# Fitting a nanobody to a TrmB domain

Let's begin with a phenylalanine. It sits in a loop of our target, the TrmB N-terminal domain-containing transcription regulator from Ignisphaera, and it shares its surroundings with a glutamate and with helices rich in leucine, valine and basic residues.

Here is the target: MSQQQDLVLKIVELLKYLEVLEGDEKTSHTLDELSKRWGVDADRARGILRKLRREGFVRRTRSGRYKLTLAAKVLIRIYKRVKR

And here is our starting nanobody: EVQLVESGGGVVQPGGSLRLSCAASGFTISSYAMYWYRQAAGIERELIASIFRGGLIVYVDSVKGRFTISRDNSENTMYLQMNSLRAEDTGLYYCASFDDGYDSDDLSPNYWGQGTLVTVSS

Folding the sequences together gives this model.
């Protein structure tokens, strides 16, 4: 199994969490807000954020909130185009 | 200062191959998403390939299976291997990236190379 295919499966799984944040009225979120939006507890939300930050899809702001990077927005746009 | 310099373009017959390079300076390419765009005459630049920070690679359908994006972090260089070239692949090819913290409503990269011309002609 190629490393690229395994990475694709992991990112596609995480894409559902990224899409929740796209187009939101708020452009940045606290951990608690993300926990609620994703329907997971705080520990799980922290784990999701750690993965998203490692991949470069979410960044932590100076005030400790989280927002999508432009890379994440481009990824979402590409995957929406493919899924049509 | 961020600079992106493409090279490797040229004239090739249909079915041929070319390998493009994008040498980057002023930032570490493995820390950012990197992109290949192309622009045919009279058409907007179109995204054709992406490589994201974690190594995820995504292609548009028109090049999937024919083009391969890669990067060499030790040389701070991204590549596009183009095989089975067709006349519709003719155009100016750009590498591109985003500035950290840059926000764009149309999702356009803010750093671009000057482009390298690929001509597929019999």
């Amino acid at each position: 199994m190629s490393q690229q295919q395994d990475l694709v499966l992991k990112i596609v799984e995480l894409l559902k969490y990224l899409e929740v944040l796209e187009g939101d009225e708020k452009t940045s979120h606290t951990l608690d807000e993300l926990s609620k939006r994703w329907g997971v507890d705080a520990d799980r939300a922290r784990g999701i954020l750690r993965k998203l930050r490692r991949e470069g899809f979410v960044r932590r702001t100076r005030s400790g909130r989280y927002k999508l990077t432009l890379a994440a927005k481009v990824l979402i746009r590409i995957y929406k185009r493919v899924k049509r | 200062e961020v600079q992106l310099v493409e090279s490797g373009g040229g004239v090739v017959q249909p079915g041929g191959s070319l390998r493009l390079s994008c040498a980057a300076s002023g930032f570490t390419i493995s820390s950012y998403a990197m992109y290949w765009y192309r622009q045919a005459a009279g058409i907007e630049r179109e995204l054709i390939a992406s490589i994201f920070r974690g190594g995820l690679i995504v292609y548009v359908d028109s090049v999937k299976g024919r083009f391969t994006i890669s990067r060499d972090n030790s040389e701070n260089t991204m590549y596009l291997q183009m095989n089975s070239l067709r006349a519709e692949d003719t155009g100016l090819y750009y590498c591109a990236s985003f500035d950290d913290g840059y926000d764009s409503d149309d999702l356009s990269p803010n750093y671009w190379g000057q482009g390298t011309l690929v001509t597929v002609s019999s």

We number sequentially along each chain, without an antibody scheme. All structures and binding effects here come from computation rather than measurement.

At the start, the nanobody's CDR2 loop lies against target E55, F57 and nearby helices, while CDR3 reaches target L70, K73, V74 and R77. Each variant is built on, and compared with, the best design so far, which I call the parent sequence.

## 1. F52Y

Binder F52, in CDR2, rests against target F57, A71 and L75. With F52Y, the predicted association is favored over that of the parent sequence, so we carry tyrosine forward. The ring keeps the same partners, while binder L56 loses target L7. These contacts don't explain the gain.

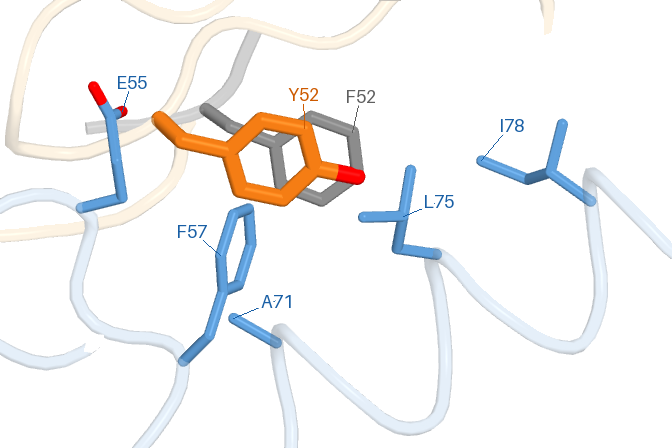
F52Y near target F57, A71 and L75, with the old side chain gray, the new one orange and target residues blue. In every panel, a dashed line is a polar contact in that particular model; the text counts only contacts that most of the models share.

## 2. G54D, G55M, D103T, D106R

In CDR2, the G54 backbone hydrogen-bonds to target E55, which binder G55 grazes. In CDR3, D103 now forms a salt bridge with target K67, and binder D106 has no lasting partner. We try all four mutations, and modelled binding drops steeply. No reliable pose emerges. The loop may need its flexible glycines, but we can't separate their loss from the charge changes.

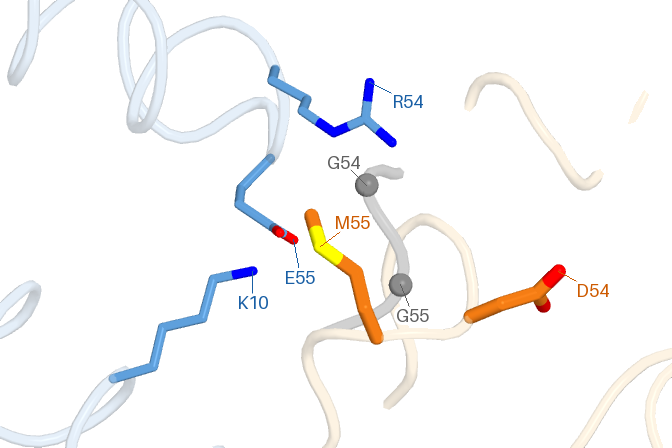
G55M and G54D, laid onto the parent's pose beside target K10, R54 and E55.

## 3. Y52W

Next, tryptophan replaces binder Y52, which touches target F57, A71 and L75. Against this target, Y52W makes for a worse predicted binder. Its placement becomes uncertain, perhaps because the double ring is awkward to accommodate.

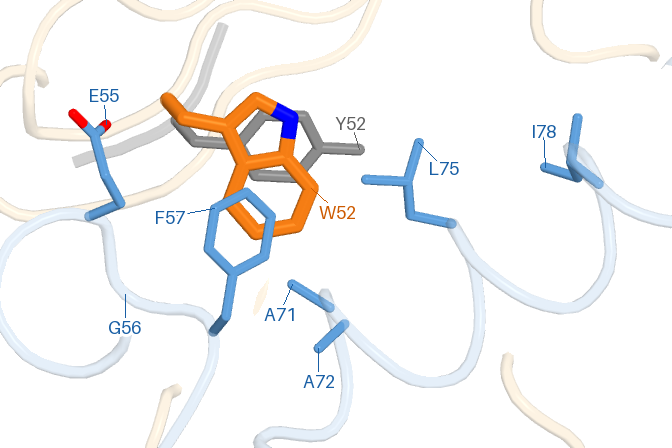
Y52W among target F57, A71, A72 and L75.

## 4. Y52H

Now histidine replaces that same tyrosine against target F57, A71 and L75. Computed binding strength seems higher than for the parent sequence, and we keep H52.

Histidine retains only target F57. Meanwhile, the binder D106 backbone gains a hydrogen bond to target R77, binder L107 gains target V74, and binder R53 loses its bond to the backbone of the target's own R53. A compact, polar ring may let the loops settle differently. Size alone won't explain it, since tyrosine beats phenylalanine.

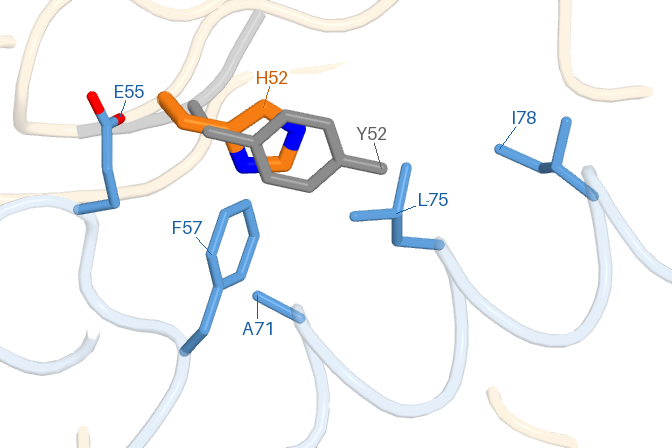
Y52H beside target E55, F57, A71 and L75.

## 5. L107R

Over in CDR3, L107 lies against target L70, K73, V74 and R77. The prediction for L107R is that it hurts binding badly. There is no dependable pose to inspect, but a positive charge beside lysine and arginine is a plausible problem.

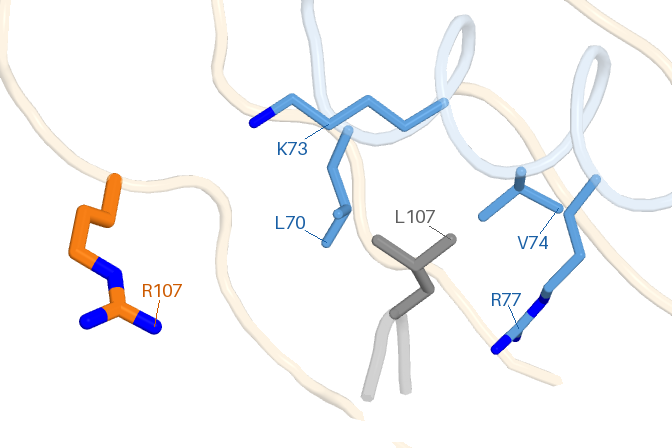
L107R, superimposed on the parent's pose near target L70, K73, V74 and R77.

## 6. R53Y

Binder R53, in CDR2, leans on target E55, and their backbones share a hydrogen bond. In this binder, R53Y greatly reduces predicted binding. The nanobody adopts a different pose, with tyrosine against target R54 and its backbone bonded to target E55. The ring may fit the earlier arrangement poorly.

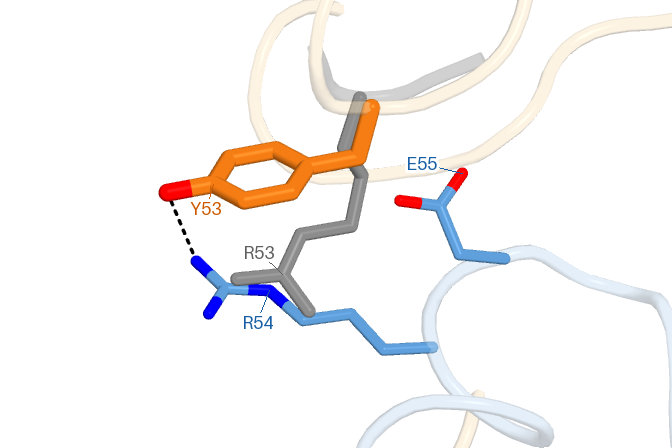
R53Y near target R54 and E55, with the old binder laid onto the new pose.

## 7. R53H, L56R, Y102L, L107E

These mutations span both loops. Binder R53 and L56 hydrogen-bond to target E55, and the leucine also touches target L7, I11 and F57. Binder Y102 meets target L70, and binder L107 lies along the same helix. For this variant, modelled association is strongly disfavored relative to the parent sequence. Its pose is unresolved. Putting charges in place of contacting leucines could be costly, though no mutation is isolated.

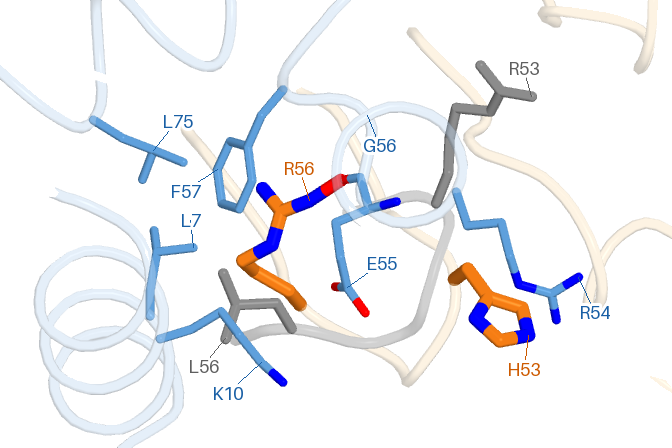
L56R and R53H near target L7, E55 and F57.

## 8. R53N, F98S, G101D, D106E

Binder R53 holds target E55, and F98, in CDR3, covers target L70 and V74. Binder G101 has no regular partner, while the binder D106 backbone bonds to target R77. We try these mutations together, and computed binding falls sharply. Without a trustworthy pose, contacts can't tell us why.

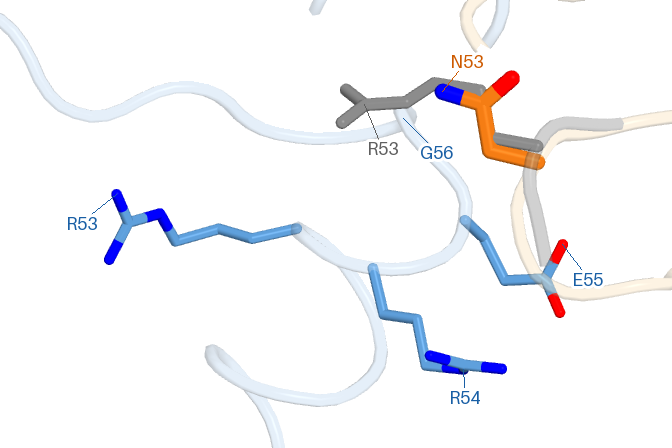
R53N, overlaid on the parent's pose beside target R53, R54, E55 and G56.

## 9. F98S

What about F98S alone, removing the ring from target L70 and V74? It makes for an essentially unchanged binder in the prediction, and the parent sequence stays. Serine only brushes target L70, while binder R53 regains its bond to the target R53 backbone. The ring appears dispensable here, so its loss alone doesn't account for variant 8.

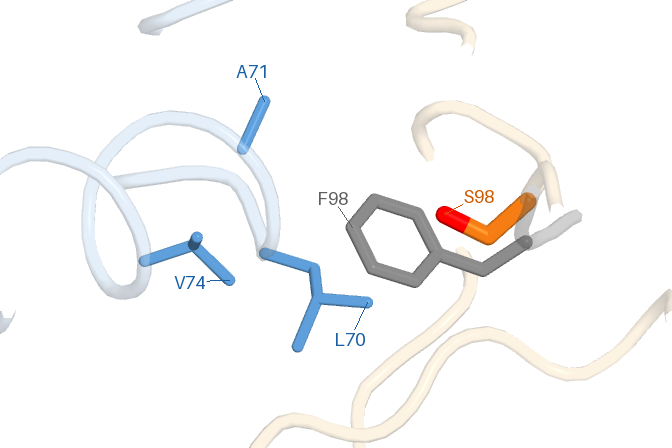
F98S facing target L70, A71 and V74.

## 10. G55T, L56I, S104D, S108T

Binder G55 skims target E55, while binder L56 bonds to it and touches target L7, I11 and F57. In CDR3, S104 grazes target L70, and binder S108 makes no consistent contact. Predicted binding strength for this variant seems far lower than for the parent sequence.

Yet binder T55 gains hydrogen bonds to target E55 and contact with target L7, and binder I56 keeps target I11, E55 and F57. Elsewhere, binder L107 loses target L70. Side chains that branch near the backbone might strain CDR2, but the contacts leave the cause open.

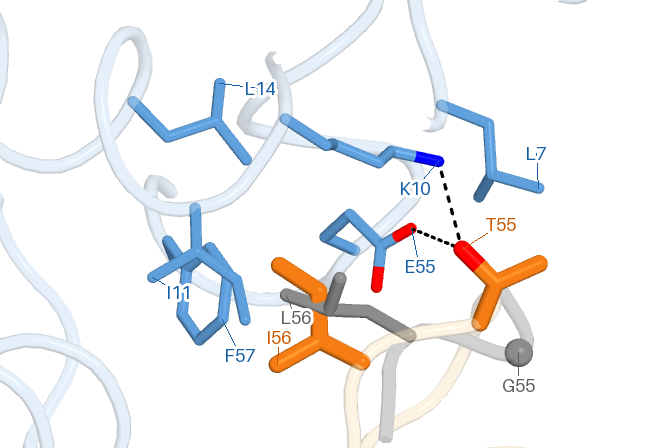
L56I and G55T beside target L7, I11, E55 and F57.

## 11. L107I

Binder L107, against target L70, K73, V74 and R77, now becomes its isomer. The computed verdict on L107I is that it seems to hurt binding severely. The nanobody can no longer be placed with confidence. Since size and hydrophobicity hardly change, I infer that leucine's shape matters.

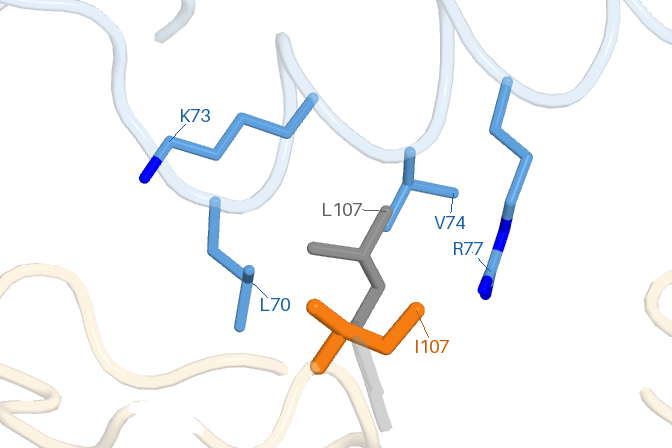
L107I, laid onto the parent's pose against target L70, K73, V74 and R77.

## 12. Y102W

Y102, in CDR3, rests on target L70. In this binder, Y102W leaves predicted binding about the same, and we retain tyrosine. Tryptophan scarcely reaches target L70, and binder F98 loses target V74, suggesting that neither contact contributes much.

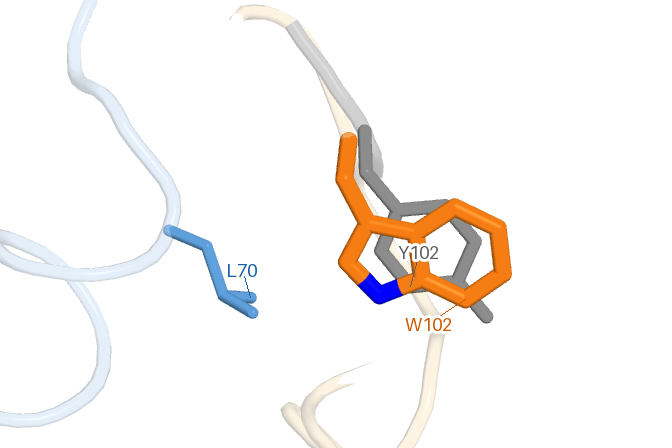
Y102W next to target L70.

## 13. Y32K, R53N, D100E, N110H

Of these binder residues, only R53 has a steady partner, target E55. Y32 sits in CDR1, and D100 and N110 in CDR3. For this variant, predicted association is favored over that of the parent sequence, and all four mutations go forward.

Binder E100 now lies against target T69 and L70 and hydrogen-bonds to the backbone of target L70 and A71. Glutamate's extra carbon plausibly brings its carboxylate within reach of amides at the start of that helix. Binder N53 keeps target E55 and adds target G56, binder H110 grazes target L70, and binder K32 finds no lasting partner.

Binder D103 also gains a salt bridge to target K67, while binder Y102 and L107 leave target L70 and binder D106 releases target R77. E100 is a tempting explanation, but no single mutation can take the credit.

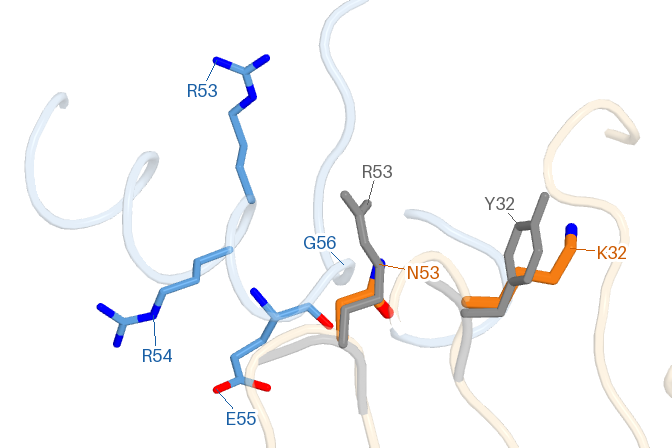
R53N and Y32K, shown with target R53, R54, E55 and G56.

## 14. N53R, G55H, E100K, D103K

Binder N53 and G55 bond to target E55, binder E100 meets the helix backbone, and binder D103 pairs with target K67 and K73. We try these mutations, and binding, as modelled, plunges. Binder R53 and H55 merely skim the target loop. Binder K100 has no stable contact, and binder K103 just brushes target E25. Reversing charges near target lysines probably contributes, although the CDR2 mutations may too.

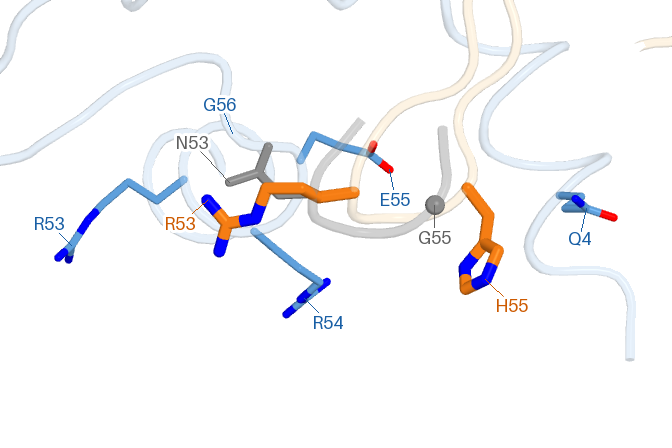
N53R and G55H near target R54, E55 and G56.

## 15. G54N

Binder G54 uses its backbone to bond with target R54 and E55. Against the target, G54N makes for a much worse predicted binder. Asparagine bonds to target E55 and other contacts form, but binder H52 loses target F57 and binder N53 loses target E55. A side chain here may prevent the close approach of the two backbones.

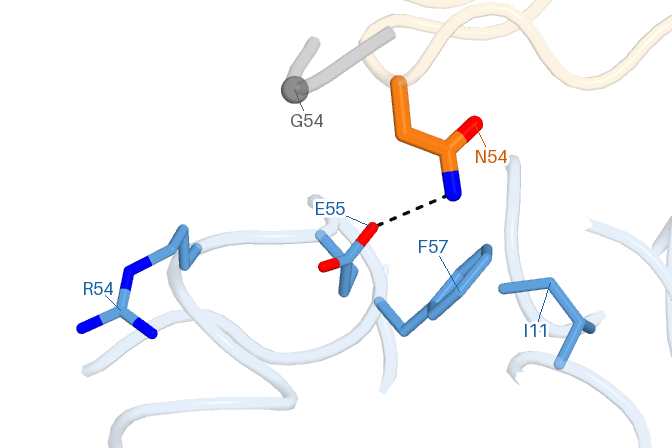
G54N beside target I11, R54, E55 and F57.

## 16. H52F

Binder H52, touching target F57, returns to phenylalanine. Expected binding strength is far lower than for the parent sequence. The ring recovers target A71 and L75, but binder N53, G54 and G55 each lose backbone hydrogen bonding to the target loop. Extra hydrophobic contact apparently can't repay that loss.

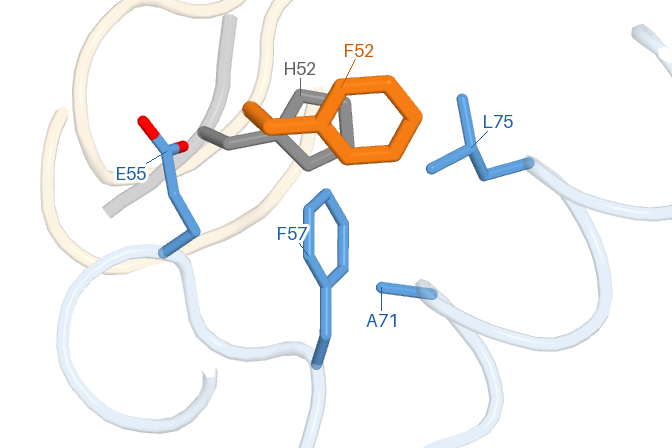
H52F among target E55, F57, A71 and L75.

## 17. L107A

Binder L107 now touches target K73, V74 and R77. On L107A, the prediction is that it badly hurts binding. No convincing pose remains. Alanine is probably too short to cover the valine and the hydrocarbon stems of the basic residues.

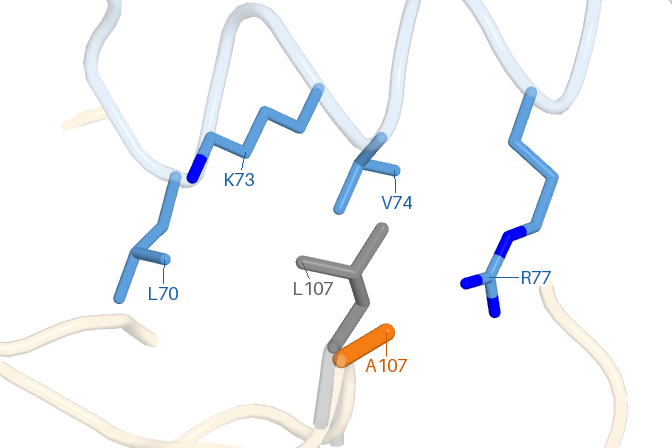
L107A, superimposed on the parent's pose near target K73, V74 and R77.

## 18. H52W

Here tryptophan replaces binder H52 against target F57. In this binder, H52W sharply reduces computed binding. Tryptophan spreads across target G56, F57, A71, A72 and L75, and binder Y35 gains contacts too. However, binder G54 loses its backbone bond to target R54, as does binder G55 to target E55. As with phenylalanine, broader packing seems to come at the expense of loop pairing.

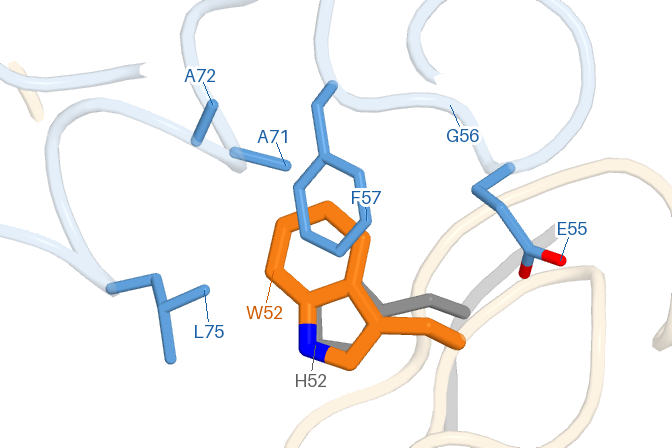
H52W against target G56, F57, A71, A72 and L75.

## What this target wants

The best design is variant 13, carrying Y32K, F52H, R53N, D100E and N110H relative to the start. It is predicted to bind far better than the starting nanobody, with moderate confidence in the interface.

Here is its sequence: EVQLVESGGGVVQPGGSLRLSCAASGFTISSKAMYWYRQAAGIERELIASIHNGGLIVYVDSVKGRFTISRDNSENTMYLQMNSLRAEDTGLYYCASFDEGYDSDDLSPHYWGQGTLVTVSS

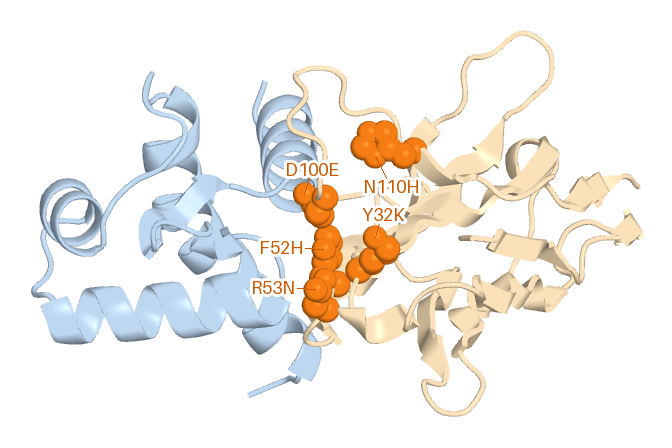
The final complex, with the target pale blue, the binder pale orange and side chains that differ from the start as orange spheres.

So what do the predictions favor? In CDR2, they favor histidine at 52 against target F57, and a backbone that hydrogen-bonds closely to target R54 and E55, with glycine at 54. In CDR3, they favor leucine at 107 against target K73, V74 and R77.

Other preferences rest on grouped mutations, so hold them more loosely: binder N53 and G55 beside the target loop, binder L56 against target I11 and F57, binder E100 at the helix backbone, and binder D103 facing target K67 and K73. Binder positions 98 and 102 each tolerate the one substitution tested alone.

The predictions argue against larger rings at binder position 52, tyrosine at 53, crowding the CDR2 glycines, and probably positive charge facing the target's lysines. They also caution against treating isoleucine as a safe stand-in at 107, or trading backbone hydrogen bonds for more packing.